# Reading the interface between a nanobody and a RelE/ParE family toxin

The target is a type II toxin-antitoxin RelE/ParE family toxin from Verrucomicrobiota: MSWTLHLAPEAVRCIEDQMLWYEEDDQRGGSGLADRWLGKLEEALLKLSLHPERHGFAPENGRWQPHLELRQMRFVPWKSKPGWRLLYVLDEDRKQLTLLQVRHEKRPWLVE

The starting binder is a nanobody (VHH): EVQLVESGGGVVQPGGSLRLSCAASGFTISDDFMSWVRQAPGKGPEWVSWIEPTFGYIFYADSVKGRFTISRDNSKNTLYLQMNSLRPEDTALYYCARDEVTLRLYRSEYSSQGTLVTVSS

Computed backbone of the complex, before any changes:
Amino acid sequence: MSWTLHLAPEAVRCIEDQMLWYEEDDQRGGSGLADRWLGKLEEALLKLSLHPERHGFAPENGRWQPHLELRQMRFVPWKSKPGWRLLYVLDEDRKQLTLLQVRHEKRPWLVE
Amino acid sequence: EVQLVESGGGVVQPGGSLRLSCAASGFTISDDFMSWVRQAPGKGPEWVSWIEPTFGYIFYADSVKGRFTISRDNSKNTLYLQMNSLRPEDTALYYCARDEVTLRLYRSEYSSQGTLVTVSS
């Protein structure tokens, strides 16, 4: 039985921004690449939802929002390119997985 | 039946304060993701604030951070938005929502009338 996935508003915004970034310019890949990226993200999140407790804590854990038990999984849809960090928290009692951010791995760690 | 009823809107001067309330029935607000969403004239909807039920992590839109505070009173099953230092750009119709966003579903399951906030000199 998989965990139930929920998206925080910042995760939604990150996904929409990445989709728009591809869609705005055919040189970046266009709507075709955007659709493939989203499909790969869906596959990654389905796999994450099966055993989300098996992935480690994010480097921000204990520093950014220290009451959160922040976890991460790498999402690398294009094998020879940098990927994204899927930042999430778990509710074990409700079997809920909440995606807080989809953050390109070249970005600095979350602060504050 | 699930219902959300907003109240507390009105007309206020810039720099003023309002507290919005959202009375919920048919579910327990502390068990769910809850949000405040606003829609200004001629614009699309915008998350103002959101609270997740497990850790109490709160999202605020950058435009309202430090001025607005989301909170819950579980004994009254009511969500609040305290709005301080109001600006004309905060003028909008404000809704509370039970937030059920997933990759395959981006829709609120409930409609409500909202409460109008007008910030004007």

The site centres on target strand residues H6, L7, V89, D91, T98 and L100. Around them lie helices carrying P9, V12, E42 and L45, and a loop that includes W64, Q65, L68 and E69. The binder's CDR1 meets target H6, R94 and T98, its CDR2 spans the strands and that loop, and its CDR3 runs along target L7 toward E42.

All structures and binding effects here are computed, not measured. Numbering is sequential along each chain and follows no antibody scheme. Each step starts from the best design so far and is judged against it.

## CDR1 and CDR2 over the strands and loop

Step 1 is T54I/Y57T, and against the starting design its predicted binding is far weaker. In CDR2, binder T54 hydrogen-bonds to target D91, while binder Y57 lies against target W64, Q65, L68 and L100. The changes remove a hydroxyl from one spot and a large ring from the other, and no reliable complex emerges. Either could be responsible.

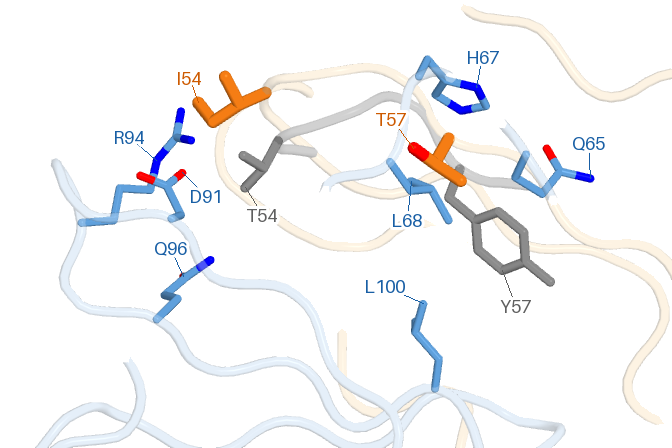
T54I/Y57T laid onto the earlier pose near target Q65, L68, D91 and L100, with old side chains gray, new ones orange and target residues blue. These views use one predicted model apiece and draw its polar contacts as dashes; the text follows the consensus of the predictions, so the two can differ.

Step 2, F33Y in CDR1, seems to help predicted binding. The ring still rests on target H6 and T98, and it now also hydrogen-bonds to T98. Binder D99 gains a hydrogen bond to target H6 as well. Tyrosine plausibly suits this polar strand surface because it adds a hydroxyl without giving up packing. F33Y is carried forward.

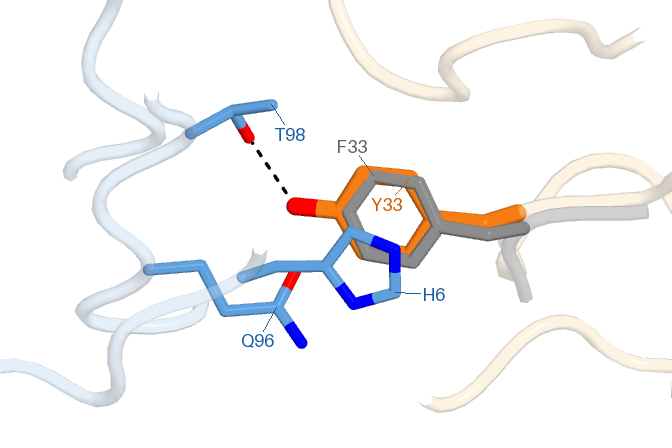
F33Y beside target H6, Q96 and T98.

Step 3 models W50F/F55Q, which appears to impair binding severely. Binder W50 normally covers target A8, P9 and T98, and binder F55 sits against target L68, E69 and V89. With a smaller ring at 50 and a polar amide at 55, the binder cannot be placed with confidence. Lost hydrophobic surface is a likely cause, though the two effects cannot be separated.

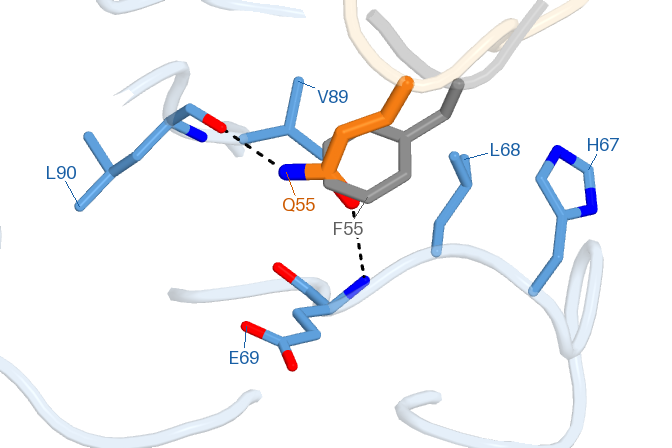
F55Q among target H67, L68, E69 and V89.

Step 4 is T54I alone, and the direction of predicted binding is sharply downward. Isoleucine cannot make threonine's side-chain hydrogen bond to target D91, and no dependable pose remains. My reading is that a bulky, branched, wholly nonpolar group fits badly beside that carboxylate. This change would suffice to explain step 1, which therefore says little about Y57T.

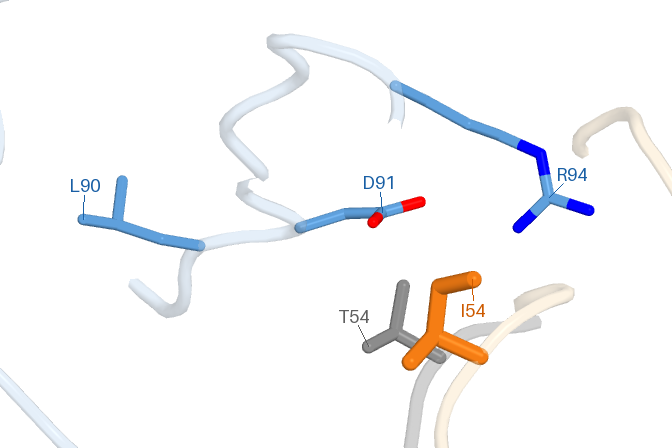
T54I next to target L90, D91 and R94.

Applied in step 5, Y33Q/D99Q is predicted to be highly detrimental. Binder Y33 and the CDR3 residue D99 both touch target H6, and they hydrogen-bond to target T98 and H6 respectively. Glutamine can form hydrogen bonds too, but it offers neither a flat ring nor a charge, which may be why no convincing complex forms.

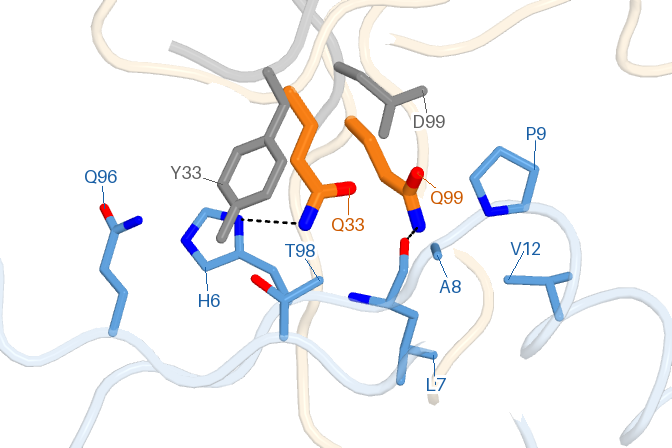
Y33Q/D99Q around target H6, Q96 and T98.

Step 6, F55A/L103E, comes out far weaker in the prediction than the best design so far. Alanine strips away the ring lying on target L68, E69 and V89. Meanwhile binder L103, which contacts target E42, becomes an acid beside an acid. Lost packing and charge repulsion are both reasonable suspects, but there is no trustworthy pose to check them against.

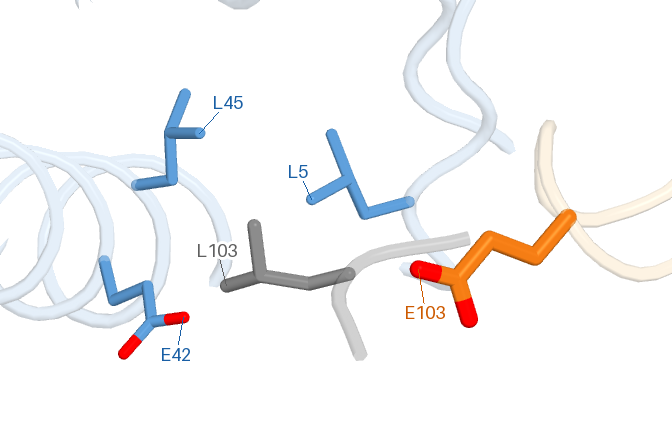
L103E laid onto the earlier pose near target L5, E42 and L45.

## The CDR3 edge and the patch around target L68

Step 7, V101T in CDR3, seems to improve computed binding. Binder residue 101 makes a backbone-to-backbone hydrogen bond with target L7. Threonine keeps that bond but loses valine's packing against L7, so the contacts do not explain the gain. A similarly shaped but more polar side chain may simply be more comfortable here. V101T joins F33Y.

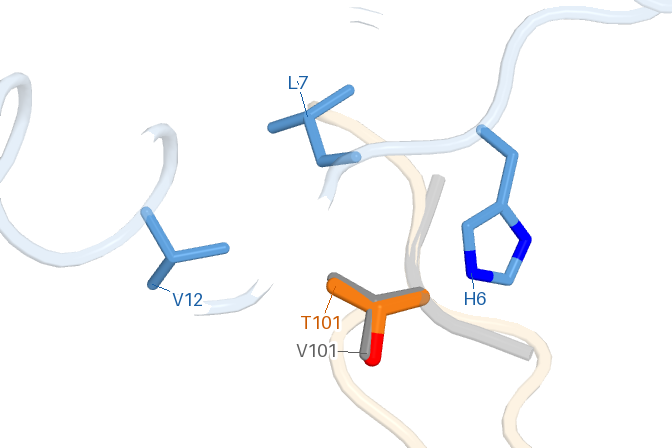
V101T alongside target H6, L7 and V12.

What is modeled in step 8 is F55T/E100K, and it appears to damage binding badly. Binder F55 at this point contacts target H67, L68, E69 and V89, whereas binder E100 only grazes target H6. The variant has no well-defined placement. Losing the ring looks the likelier cause, although the charge reversal could contribute.

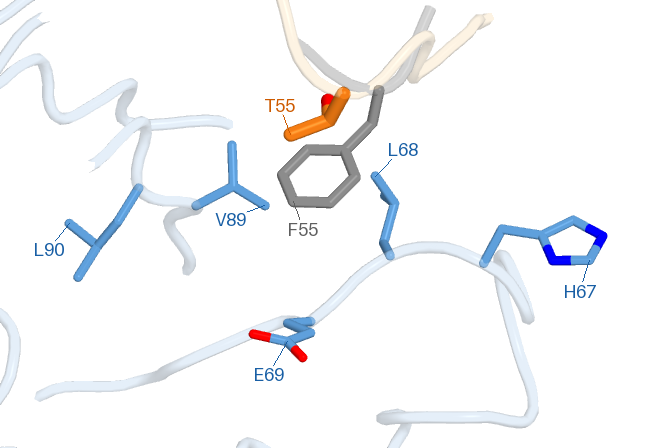
F55T facing target H67, L68, E69 and V89.

For step 9, T54I/F55L, predicted binding heads steeply down. The hydroxyl that bonds to target D91 and the ring against the target loop are both replaced, leaving no credible pose. Since T54I is already very damaging alone, this says little about leucine at 55.

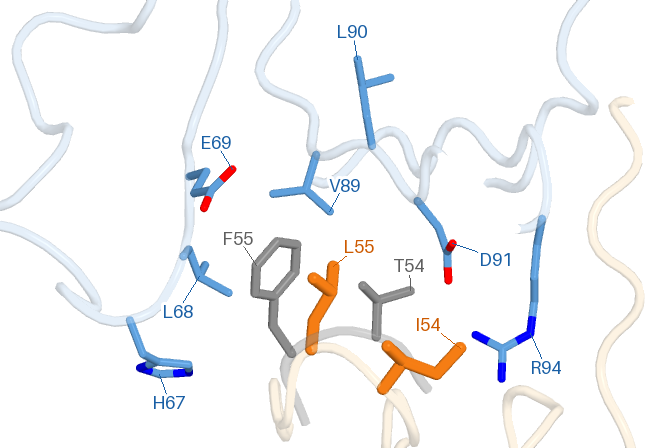
T54I/F55L laid onto the earlier pose near target L68, V89 and D91.

In step 10, R104H is predicted to be roughly neutral. Arginine and histidine alike only brush target E42 from this CDR3 position, so there is apparently little interaction to lose despite the nearby negative charge. The binder keeps R104.

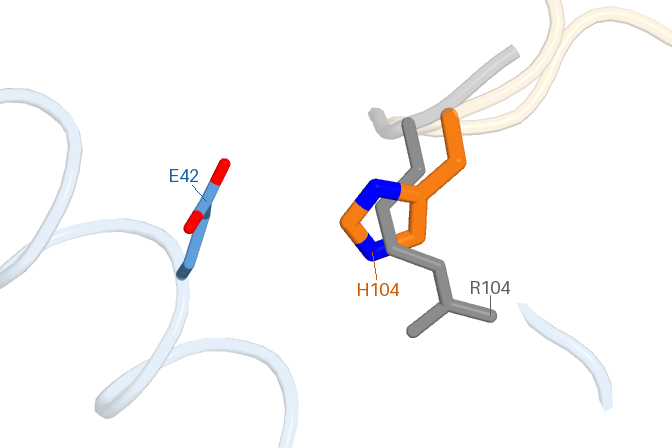
R104H near target E42.

Step 11 sets T54H/F55Y against the best design so far, and predicted binding is stronger. Binder H54 rests against target D91 without the former hydrogen bond. Binder Y55 retains target H67, L68 and V89 but drops E69. These contacts do not account for the improvement, and neither change can be credited alone. They do suggest that the D91 hydrogen bond is dispensable, and that isoleucine's problem is its shape or lack of polarity. Both changes are kept.

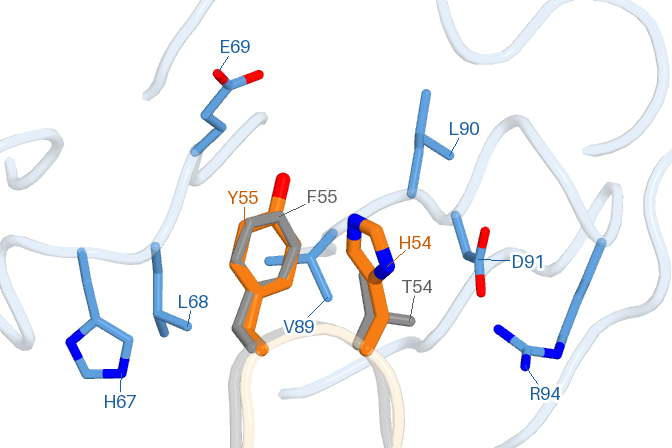
T54H/F55Y beside target H67, L68, V89 and D91.

Step 12 models Y55M/T101Y, which appears to weaken binding greatly. A flexible chain replaces the ring on target H67, L68 and V89, and a large ring arrives where the binder backbone pairs with target L7. No reliable arrangement is found. Poorer packing at 55 or crowding at 101 could each explain that.

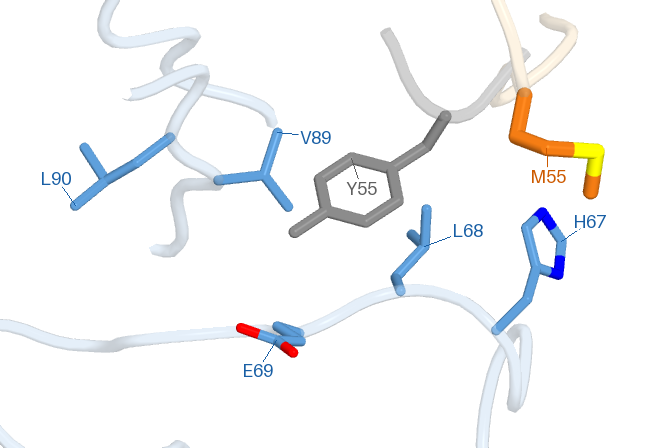
Y55M laid onto the earlier pose near target H67, L68 and V89.

Step 13 is Y57V, and the predicted direction is downward. Valine still reaches target L68 and L100 but no longer touches W64 or Q65. Other contacts shift too: binder F59 moves from target P9 to A8, binder W47 loses target V12, and binder L103 picks up target L7. Tyrosine's reach across to the loop seems to matter beyond simple hydrophobicity, and Y57 stays.

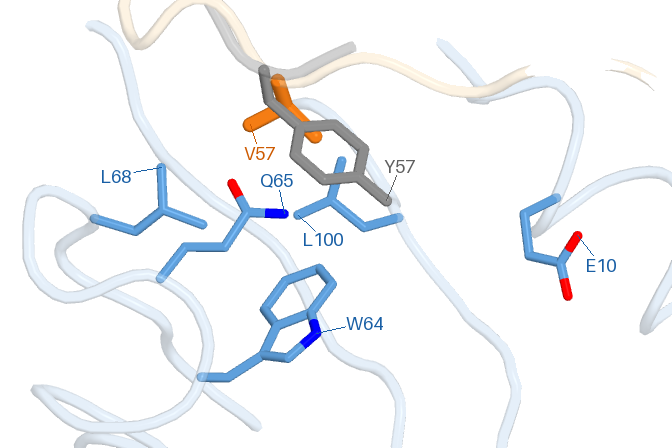
Y57V among target W64, Q65, L68 and L100.

## The interface rim and the contacts near target H6

Step 14, L105G, seems not to matter for predicted binding. Neither leucine nor glycine makes a lasting target contact from this CDR3 position, which fits the indifference to losing a whole side chain. The best design so far is unchanged.

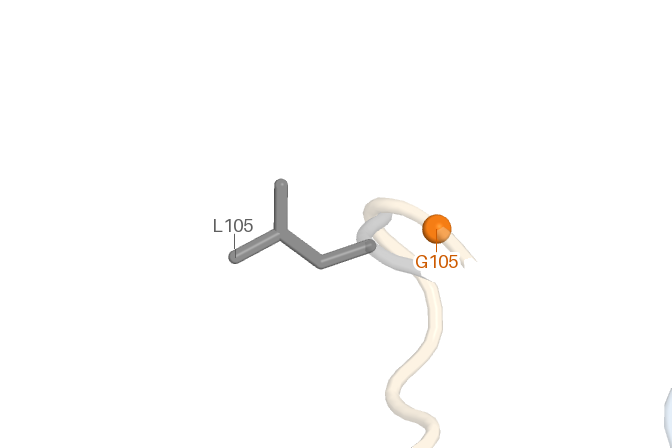
L105G, with no target residue close enough to draw.

Modeled in step 15, E109D appears to leave binding about where it is. The change shortens an acidic side chain at the far end of CDR3, and neither version engages the target consistently. It is not carried forward.

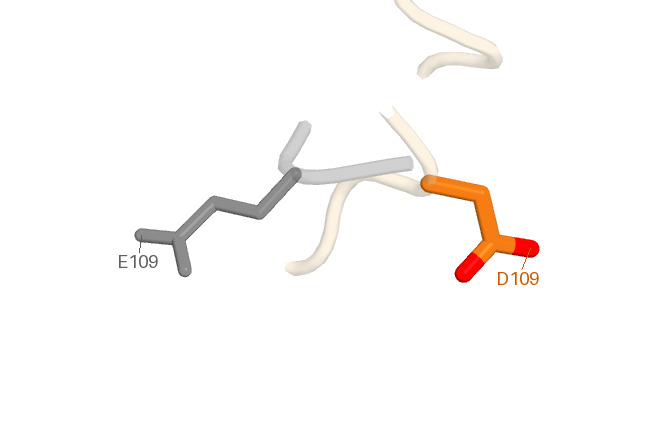
E109D, with the old binder laid onto the new pose and no target residue in range.

With D99G in step 16, predicted binding falls a long way. Binder D99 touches and hydrogen-bonds to target H6, and without its side chain there is no dependable pose. This single change points to the importance of that contact, although glycine may also loosen the base of CDR3.

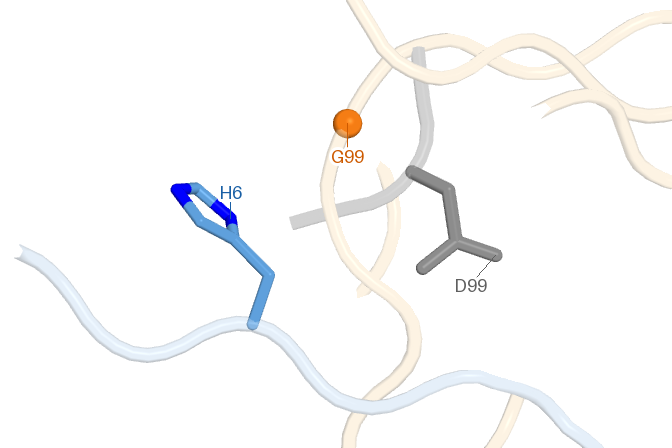
D99G opposite target H6.

Applied in step 17, Y55L/F59N is predicted to be strongly detrimental. It removes the binder ring on target H67, L68 and V89 together with the one on target P9, and the complex becomes uncertain. Aromatic faces generally pack well on proline, and asparagine is a poor stand-in. Once again, leucine at 55 cannot be judged separately.

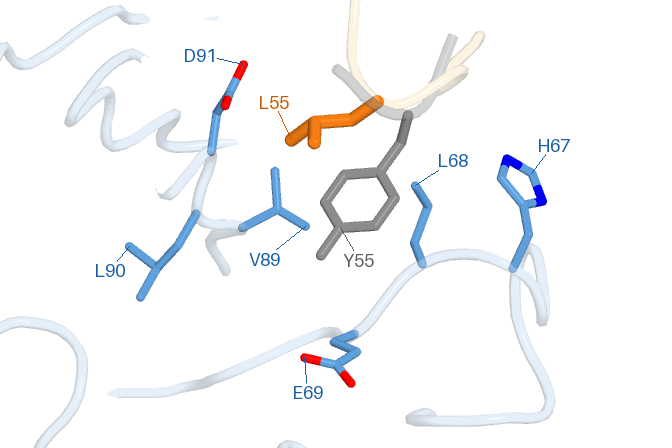
Y55L facing target H67, L68, E69 and V89.

Step 18, D32S/L105G, is predicted to bind more strongly than the best design so far. Neither position holds a persistent target contact before or after, so the contacts offer no explanation. L105G alone is about neutral on the same background, which points to D32S in CDR1 or to the combination. An indirect effect on loop shape or charge is possible. Both changes are kept.

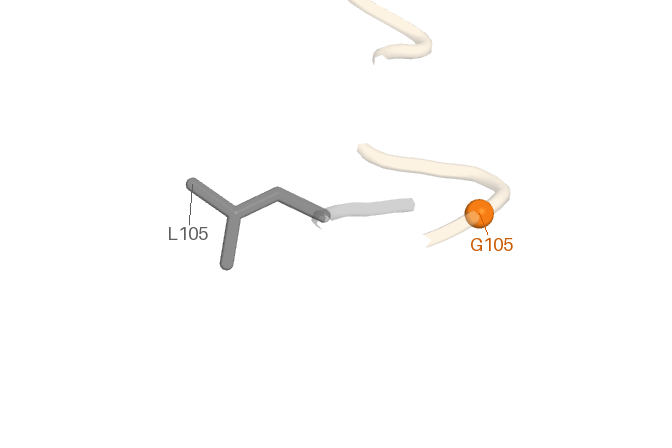
L105G, with the old binder laid onto the new pose and no target residue near enough to show.

Step 19, D99T, gives weaker computed binding than the best design so far. Threonine loses the hydrogen bond to target H6 and finds no stable replacement. Binder W47 also leaves target P9 and V12, while binder T101 and L103 gain packing on target L7 and L45 respectively. The new packing apparently does not compensate, and D99 stays.

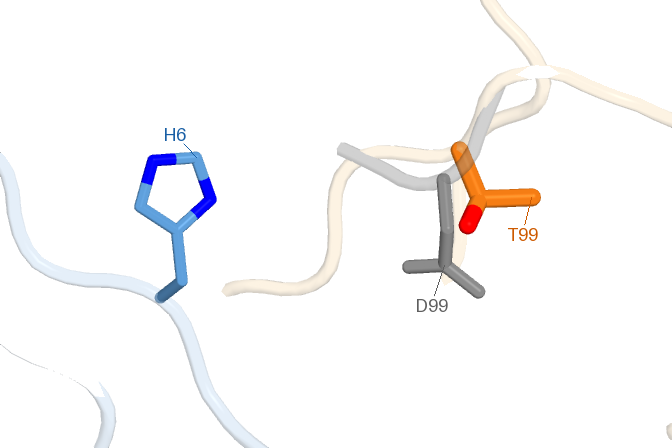
D99T opposite target H6.

## The interface as a whole

The best design overall comes from step 18 and carries D32S/F33Y/T54H/F55Y/V101T/L105G: EVQLVESGGGVVQPGGSLRLSCAASGFTISDSYMSWVRQAPGKGPEWVSWIEPHYGYIFYADSVKGRFTISRDNSKNTLYLQMNSLRPEDTALYYCARDETTLRGYRSEYSSQGTLVTVSS

It is predicted to bind far better than the starting nanobody, and its interface is modeled with confidence.

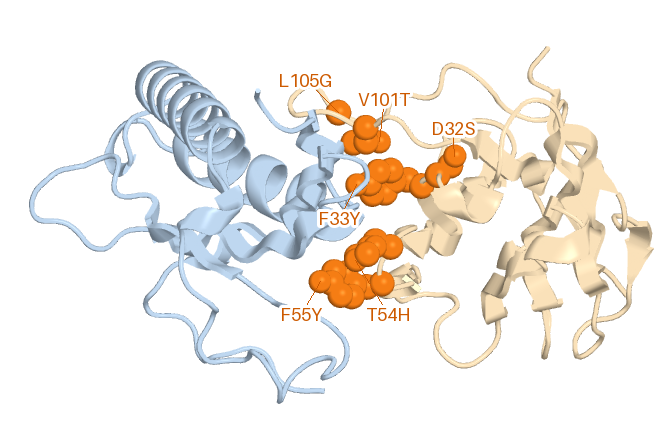
The whole final complex, with the target pale blue, the binder pale orange and side chains that differ from the start as orange spheres.

The predictions favor a broad aromatic face on the binder. Tyrosine at 33 packs on the target strands and hydrogen-bonds to T98. Tyrosine at 57 spans target W64, Q65, L68 and L100, and in the final model also bonds to E10. Position 55 accepts phenylalanine or tyrosine against the target's L68 patch, while binder W47, W50 and F59 surround target P9. The case for the particular rings at 50, 55 and 59 rests on paired changes, and W47 is untested.

Among polar residues, the predictions favor aspartate at binder 99 facing target H6, threonine at 101 with its backbone paired to target L7, and threonine or histidine at 54 beside target D91, the latter tested only with Y55. Around this core, the final model has binder L103 on target L38 and E42, plus salt bridges from binder D31, D62 and R104 to target R94, R13 and E42 respectively, none of them shown to be essential. Binder positions 104, 105 and 109 tolerate the changes tried, and serine at 32 is favored alongside glycine at 105.

The predictions argue against isoleucine at 54, replacing the aspartate at 99, and trading the interface rings for smaller or nonaromatic side chains.